Nanobody edits against a Mycobacteroides DUF4333 domain

The site on this DUF4333 domain-containing protein from Mycobacteroides posed a problem of mixed chemistry. Along one strand, acidic side chains alternated with hydrophobic ones, and a lysine and a threonine lay on a nearby helix. A binder had to cover nonpolar surface without leaving the polar groups beside it short of partners. All structures and binding effects described here were predicted by computer, and none was measured.

Target sequence: MAEIPKSQLESDLKQAIKAKTGTSMRTVECKGPLKGQIGFKQYCVATAETDGSSAGVEVTATSVKGDGIDYDIEFVPAS

Starting nanobody (VHH): QVQLVESGGGLVQAGGSLRLSCAASGFTIEGKMIHWYRQAPGKEREWVAAILSVFDITHYADSVKGRFTISRDNAKNTVYLQMNSLKPEDTAVYYCNVRNLFLYDDGYDYWGQGTQVTVSA

The predicted pose of the binder on its target:
């Protein structure tokens, strides 16, 4: 079963958030890997470089292509 | 039904100011990245500014930096574009947009109807 390991997911999200939003993350910490099952959800916390503020990140697997997993993200506002 | 409605456009003299509003319904703007684009007649639509409201982080095109300010009011579910020191080359229809952060086939990509800004010399 294909998956993105926890540490790779954290690194990938940091790069993707920077690329898509222009925002540098100090850290991204995920609860686990992203399994290659369409609709699988993983939950992470991203901390912004500039002020140390944090938001949740909900990661959803959207497709599986051989050894690759595509996904989308949503930010979850702090409660 | 997701909807974005722009308002606040008009005719203004060069050096003047306008504030545009983008009222959202069918989703909350918090947690999303909201963009402003503009399109002058006969030209390609160009990106102007964006806000990522969970972090209060804003981004601007070089052509508008220092003159335009994007902001939001989460309670009103509305994004604003404060446009100062307007120039004739800012004349365009201004659109707000929300879409998935990553592109995929079944994602969303919503645009408002646009609001006309005309800057006279």
């Amino acid at each position: 079963m294909a998956e993105i390991p926890k540490s790779q997911l954290e690194s990938d999200l940091k790069q993707a958030i920077k690329a898509k939003t222009g925002t540098s993350m100090r850290t991204v910490e995920c609860k686990g890997p992203l399994k290659g099952q369409i609709g699988f959800k993983q939950y992470c916390v991203a901390t912004a470089e500039t002020d140390g503020s944090s938001a949740g990140v909900e990661v959803t697997a959207t497709s599986v292509k051989g050894d690759g997993i595509d996904y989308d993200i949503e930010f979850v506002p702090a409660s | 039904q997701v909807q974005l409605v722009e308002s606040g456009g008009g005719l203004v003299q060069a050096g003047g100011s306008l504030r545009l509003s983008c009222a959202a319904s069918g989703f909350t703007i918090e947690g999303k990245m909201i963009h402003w684009y503009r399109q002058a007649p006969g030209k390609e639509r160009e990106w102007v500014a964006a806000i990522l409201s969970v972090f209060d982080i804003t981004h601007y095109a070089d052509s508008v930096k220092g003159r335009f300010t994007i902001s939001r009011d989460n309670a009103k579910n509305t994004v604003y574009l404060q446009m100062n020191s307007l120039k004739p080359e800012d004349t365009a229809v201004y659109y707000c947009n929300v879409r998935n952060l990553f592109l995929y086939d079944d994602g969303y990509d919503y645009w408002g109807q646009g609001t006309q800004v005309t800057v006279s010399a």

Residues were numbered sequentially along each chain, without an antibody numbering scheme. Each variant was built on and compared with the working design, the best one up to that point.

The first variant put serine in place of Phe102 and alanine in place of Leu103, both in CDR3, and gave a predicted gain. The phenylalanine had rested against the target's Ala16, Lys20 and Tyr71 to Ile73; serine instead hydrogen bonded to Asp70 and, through its backbone, to Lys20. Ala103, unlike the leucine, touched the target's Tyr71 and paired with its backbone. Backbone hydrogen bonds also formed from binder Leu101 to target Ile73 and from binder Gly31 to target Phe75. The smaller side chains probably let the loop lie closer to the strand. Both edits were kept.

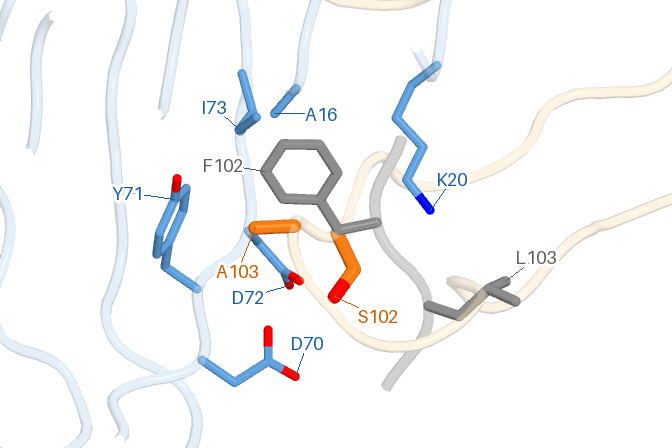
Ser102 and Ala103 near target Lys20 and Asp70 to Ile73, with old side chains gray, new ones orange and target residues blue. The close-ups each come from a single predicted structure, whose polar contacts are dashed; the text goes by what most predictions agree on, which may be fewer bonds.

With tyrosine in place of Leu101 in CDR3, predicted affinity fell sharply, and the complex could not be modelled reliably. Leucine had sat against the target's Thr21 and Ile73, a spot that may not accommodate a large ring tipped with a hydroxyl. Leucine stayed.

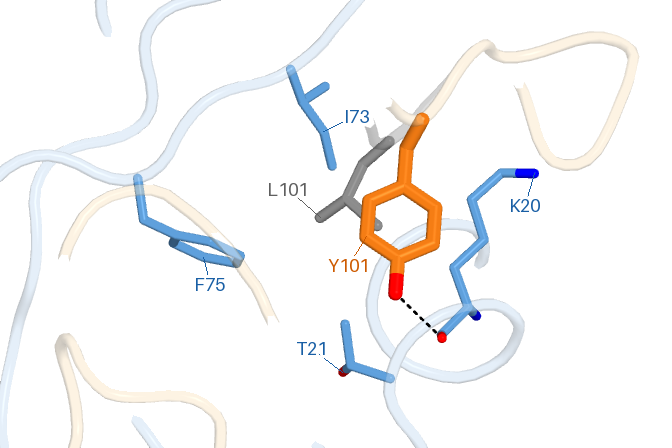
Tyrosine in place of Leu101, with target Lys20, Thr21, Ile73 and Phe75.

Arginine in place of Asn100 in CDR3 was predicted to be neutral and was not adopted. A hydrogen bond to the target's Asp72 became a salt bridge, and the binder's backbone made new bonds to target Asp70. The cost of desolvating charges and ordering a long side chain may have cancelled the benefit.

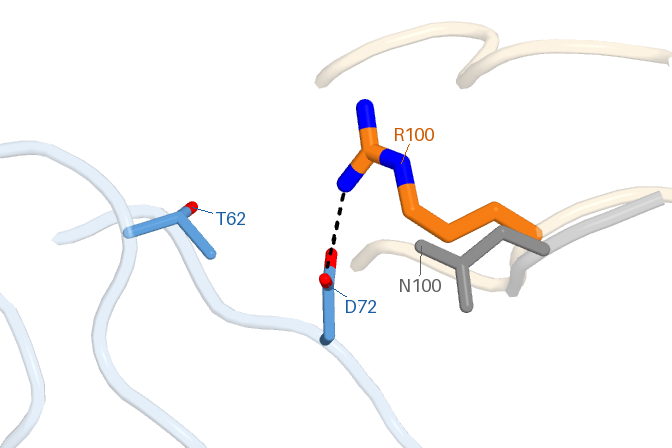
Arginine in place of Asn100, with target Thr62 and Asp72.

Valine in place of Glu30, methionine in place of Val54, glutamine in place of Phe55 and tyrosine in place of Ser102 together gave a large predicted loss and were discarded. No dependable binding mode emerged. In CDR2, Phe55 had covered a broad target patch including Met25, Ala46, Ala48, Ala55 and Phe75, which polar glutamine would probably suit poorly. Tyrosine also returned bulk to binder position 102, so the cause was not isolated.

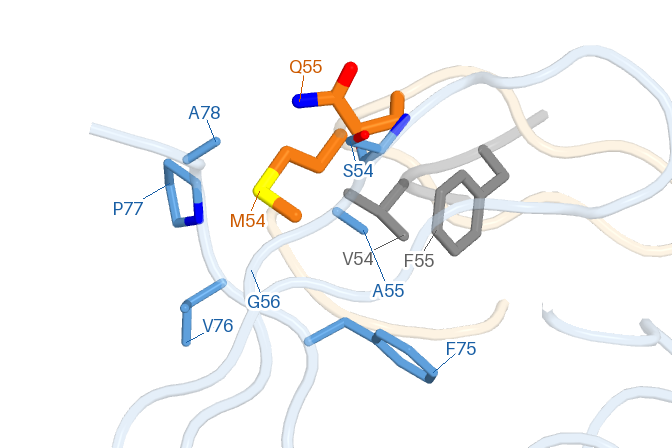
Gln55 and Met54 near target Ser54, Ala55 and Phe75 to Pro77.

Methionine in place of both Leu52 and Ile57 in CDR2 was predicted to be strongly deleterious, and the pair was dropped. Both original residues had touched the target's Thr23, and the leucine also met Phe75. Flexible methionines may fit there less well than branched side chains, although the modelled complex was too uncertain to show this.

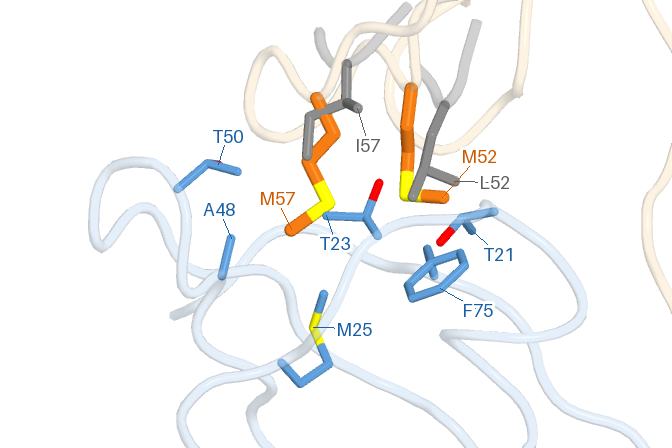
Met52 and Met57 near target Thr21, Thr23, Met25 and Phe75.

Tyrosine in place of both Leu52 and His59 in CDR2 likewise brought a large predicted loss, with no trustworthy placement on the target. His59 had hydrogen bonded to the target's Thr23 and the backbone of Thr21. The larger rings might have broken those bonds or crowded the space the leucine had filled. Neither was retained.

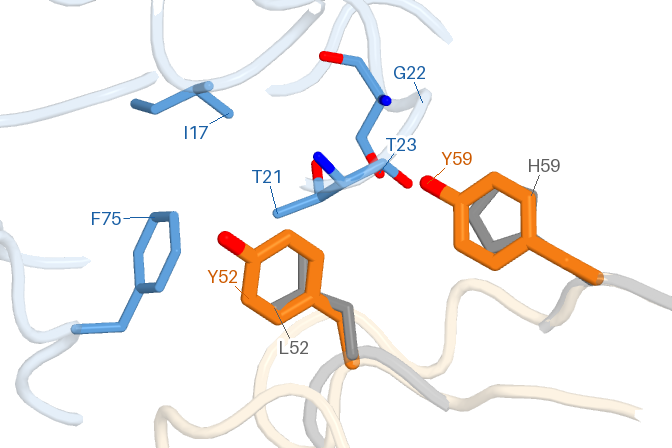
Tyr52 and Tyr59 laid onto the working design's pose, near target Thr21 to Thr23 and Phe75.

The next variant had arginine in place of Gly31 and tyrosine in place of Lys32 in CDR1, plus isoleucine in place of both Leu52 and Val54. Predicted affinity fell, and it was set aside. Arg31 formed a salt bridge and Tyr32 a hydrogen bond with the target's Glu74, while Ile52 added target Thr21 and Ile54 reached Val76 and Pro77. Binder Tyr104 lost a backbone bond to target Asp70, but the mostly richer contacts did not explain the result.

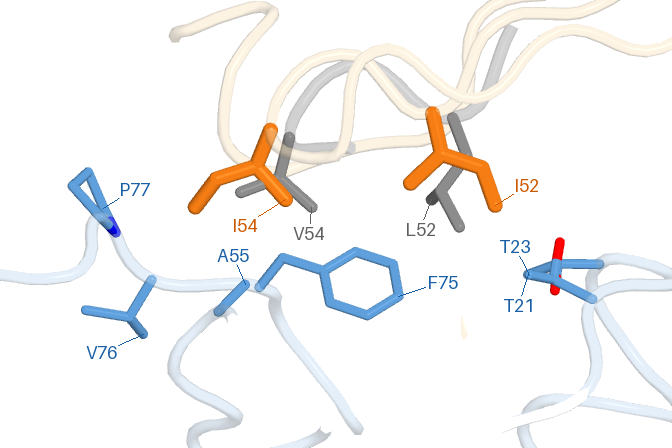
Ile54 and Ile52 near target Thr21, Thr23, Ala55 and Phe75 to Pro77.

Phenylalanine in place of Met33, arginine in place of both Asn100 and Tyr104, and serine in place of Ala103 left predicted affinity about unchanged. Phe33 lay on the target's Thr21 as methionine had, the arginines formed salt bridges with target Asp72 and Asp70, and Ser103 added hydrogen bonds. The loss of binder Gly31's backbone bond to target Phe75 may have offset these. The working design stood.

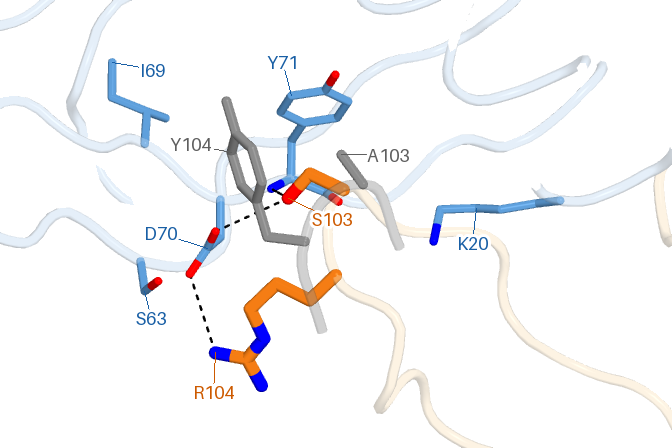
Ser103 and Arg104 near target Lys20 and Ile69 to Tyr71.

A large predicted loss followed asparagine in place of Leu101 and leucine in place of Asp106, both in CDR3, and neither went forward. The model found no convincing arrangement of the chains. Asp106 had only grazed the target's Lys20, so the likelier cause was a polar amide where leucine had covered target Thr21 and Ile73.

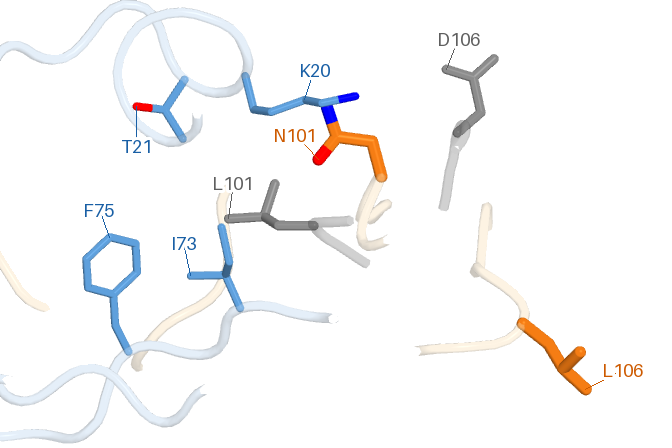
Asn101 and Leu106 laid onto the working design's pose, near target Lys20, Thr21, Ile73 and Phe75.

Alanine in place of Ile57, phenylalanine in place of both Leu101 and Tyr104, and proline in place of Ala103 were jointly predicted to be deleterious and were left behind. Ala57 scarcely reached the target's Thr23. Phe101 added contact with target Lys20, but the backbone bonds from binder residues 31, 101, 103 and 104 disappeared. Proline, which has no amide hydrogen to donate, may have disturbed the pairing with the strand.

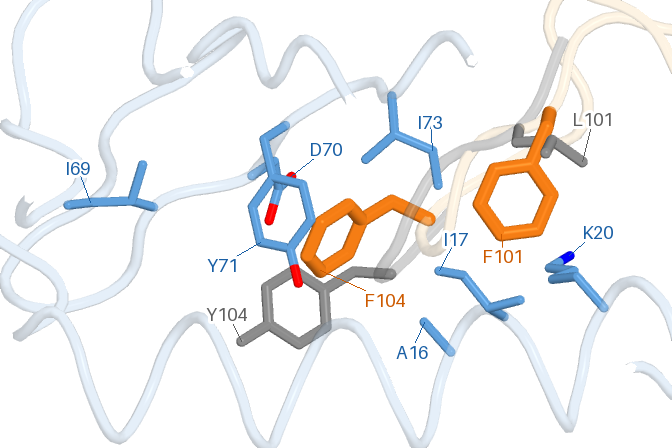
Phe101 and Phe104 near target Lys20, Asp70, Tyr71 and Ile73.

Predicted affinity rose with arginine in place of Glu30, methionine in place of Ile34, isoleucine in place of Val54 and glutamine in place of Asp109. Ile54 kept valine's contacts with the target's Ala55 and Phe75 and extended to Val76. Arg30 lay on target Pro77 as glutamate had, while binder positions 34 and 109 had no lasting contact before or after. Fuller packing or less negative charge facing an acidic target could have outweighed a lost hydrogen bond from binder His59 to target Thr23. All four edits were carried forward.

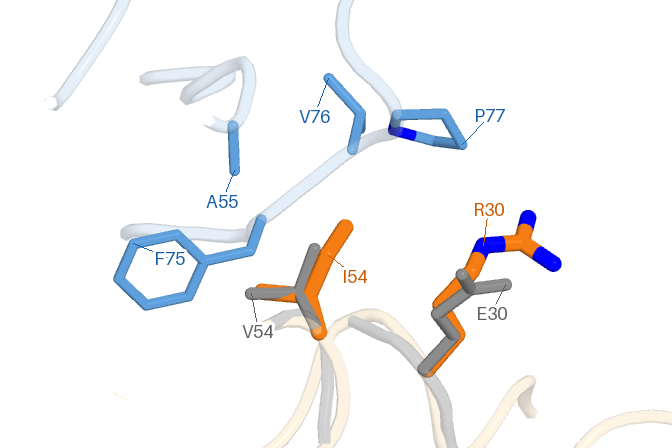
Ile54 and Arg30 near target Ala55 and Phe75 to Pro77.

Serine in place of Ala103 and leucine in place of Tyr104 were predicted to be beneficial and joined the working design. Serine preserved the pairing with the target's Tyr71 and added a hydrogen bond to that residue's backbone. Leu104 still touched target Asp70, but its backbone now bonded to Lys20 instead. Binder Asp105 also ceased to sit close to target Asp70, which may have relieved repulsion.

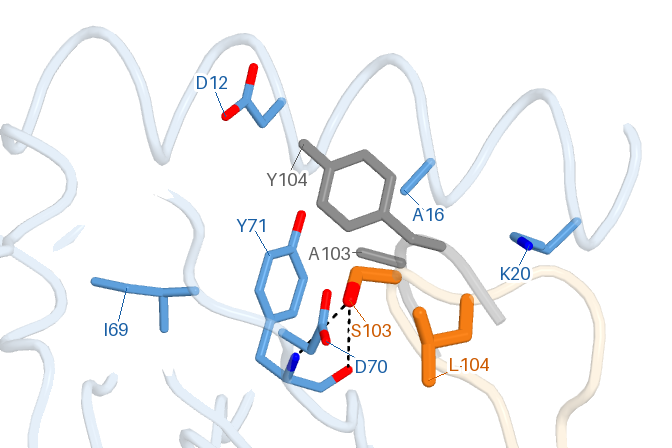
Ser103 and Leu104 near target Lys20 and Ile69 to Tyr71.

Valine in place of Ser53 in CDR2 produced a predicted gain and was kept. Neither residue made lasting contact with the target, so the contacts offered no explanation. Valine may have steadied the loop that presented the binder's Leu52, Ile54 and Phe55.

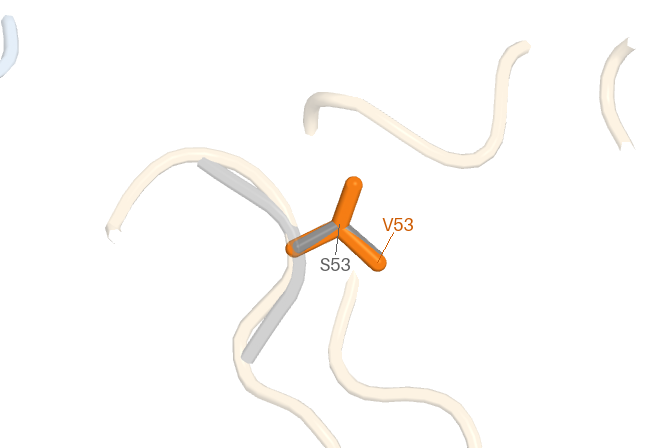
Valine in place of Ser53, with no target residue close enough to be drawn.

With phenylalanine in place of Gly31 and isoleucine in place of Leu101, predicted affinity fell, and both were passed over. Ile101 held its backbone bond and touched more target residues than leucine had. Phe31 lay across the target's Phe75 to Pro77 but lacked glycine's backbone bond, and binder Arg30 and Ile54 lost contact with target Pro77 and Val76, respectively. The ring may have displaced its neighbors.

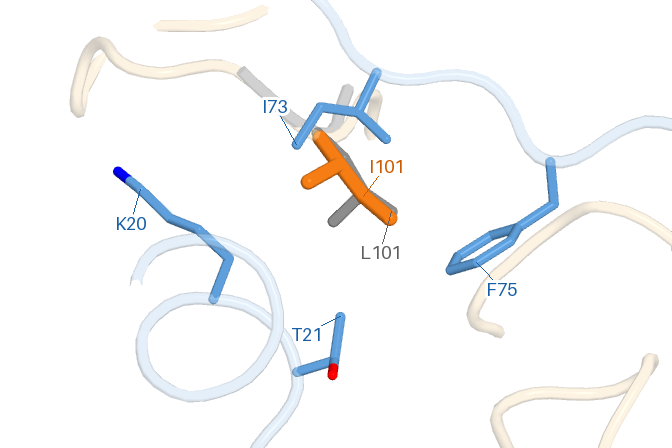
Isoleucine in place of Leu101, with target Lys20, Thr21, Ile73 and Phe75.

Restoring tyrosine in place of Leu104 was predicted to be neutral, so leucine remained. Tyrosine kept the backbone bond to the target's Lys20 and the contact with Asp70, and added a hydrogen bond to Asp72. This suggested that the side chain here mattered little and that the earlier paired gain owed more to Ser103.

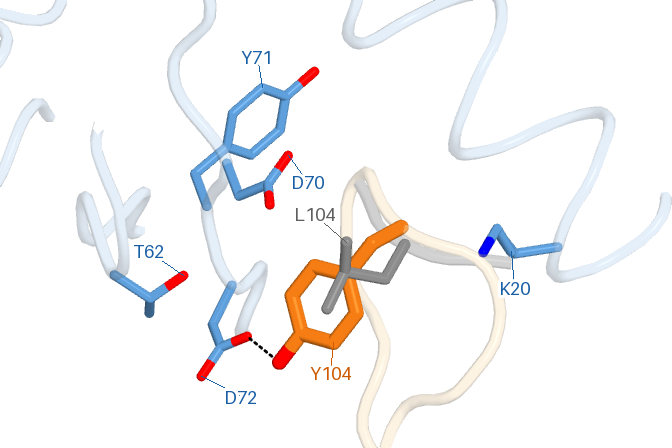
Tyrosine in place of Leu104, with target Lys20 and Asp70 to Asp72.

Serine in place of His59 with phenylalanine in place of Leu101 led to a large predicted loss, and neither was adopted. Phe101 retained leucine's contacts and added the target's Lys20 and Ile73. Serine, apparently too short, lost histidine's hold on target Thr21, Gly22 and Thr23. That was the more visible damage, though the edits were not separated.

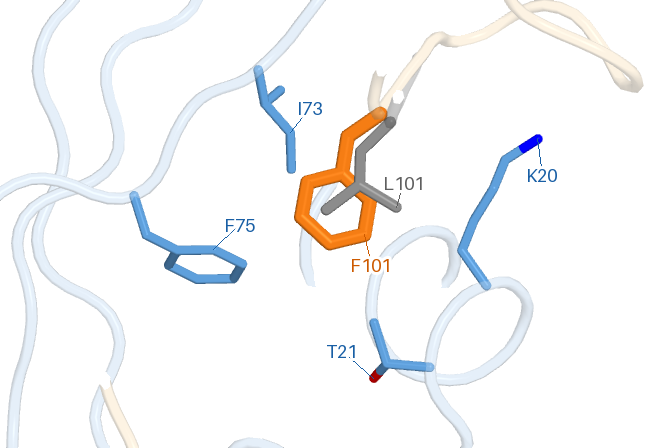
Phenylalanine in place of Leu101, with target Lys20, Thr21, Ile73 and Phe75.

Threonine in place of both Ile54 and Ser103, leucine in place of Ile57 and isoleucine in place of Leu101 made predicted affinity fall steeply. Binder residues 57, 101 and 103 held or extended their contacts, but Thr54 touched only the target's Phe75, giving up Ala55, Val76 and Pro77. Binder Phe55 also lost target Ala46 and Ser53. A smaller, polar residue at 54 may have loosened CDR2, and the variant was discarded.

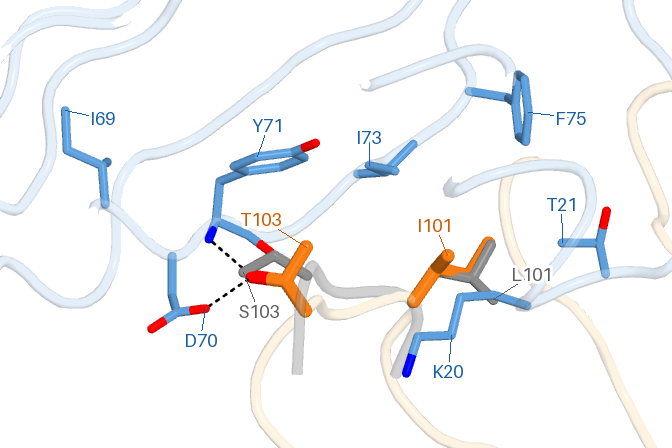
Ile101 and Thr103 near target Lys20, Thr21, Asp70, Tyr71 and Ile73.

Valine in place of Ile54 and aspartate in place of Asn100 were together predicted to be deleterious and were not kept. Valine fell short of the target's Val76 and Pro77. Aspartate lost asparagine's hydrogen bond to target Asp72, as would be expected for two like charges. Either could have contributed.

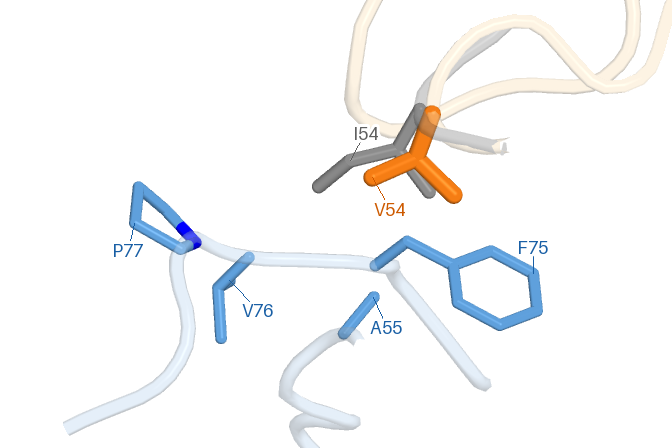
Valine in place of Ile54, with target Ala55 and Phe75 to Pro77.

Serine in place of Arg30 and arginine in place of Asn100 brought no appreciable predicted change and were left out. Ser30 gave up the target's Pro77 and only brushed Phe75. Arg100 again exchanged a hydrogen bond for a salt bridge to target Asp72, and binder Lys32 formed one with target Glu74, without net benefit.

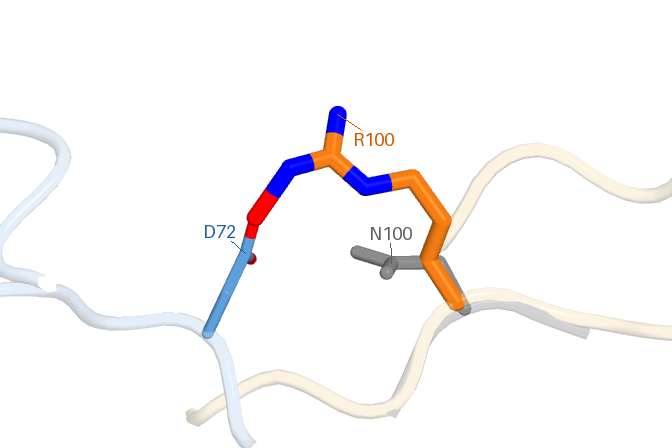
Arginine in place of Asn100, with target Asp72.

The best design overall was the one completed by Val53, which also carried Arg30, Met34, Ile54, Ser102, Ser103, Leu104 and Gln109. It showed a large predicted gain over the start, and its interface was modelled with confidence.

Final nanobody: QVQLVESGGGLVQAGGSLRLSCAASGFTIRGKMMHWYRQAPGKEREWVAAILVIFDITHYADSVKGRFTISRDNAKNTVYLQMNSLKPEDTAVYYCNVRNLSSLDDGYQYWGQGTQVTVSA

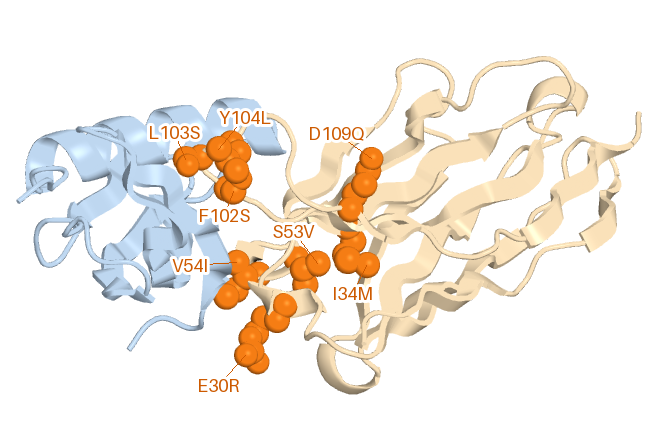
The final complex, with the target pale blue, the binder pale orange and side chains that differ from the start as orange spheres.

The predictions favored a binder that paired its backbone with the target strand from Tyr71 to Phase75's end of the site, using glycine at 31, leucine at 101 and small residues such as serine at 102 and 103. Every variant replacing Leu101 gave a predicted loss, although only tyrosine was tried alone. In CDR2, they favored hydrophobic Leu52, Ile54 and Phe55 around the target's Phe75, Ile57 on target Thr23, valine at 53, and His59 hydrogen bonding to target Thr21 and Thr23. Position 100 accepted asparagine or arginine opposite target Asp72, position 104 accepted leucine or tyrosine, and extra salt bridges brought no evident reward. The changes to avoid, inferred mostly from combined edits, were bulk at 31 or 102, proline at 103, polar residues at 54, 55 or 101, short side chains at 57 or 59, and an acid at 100.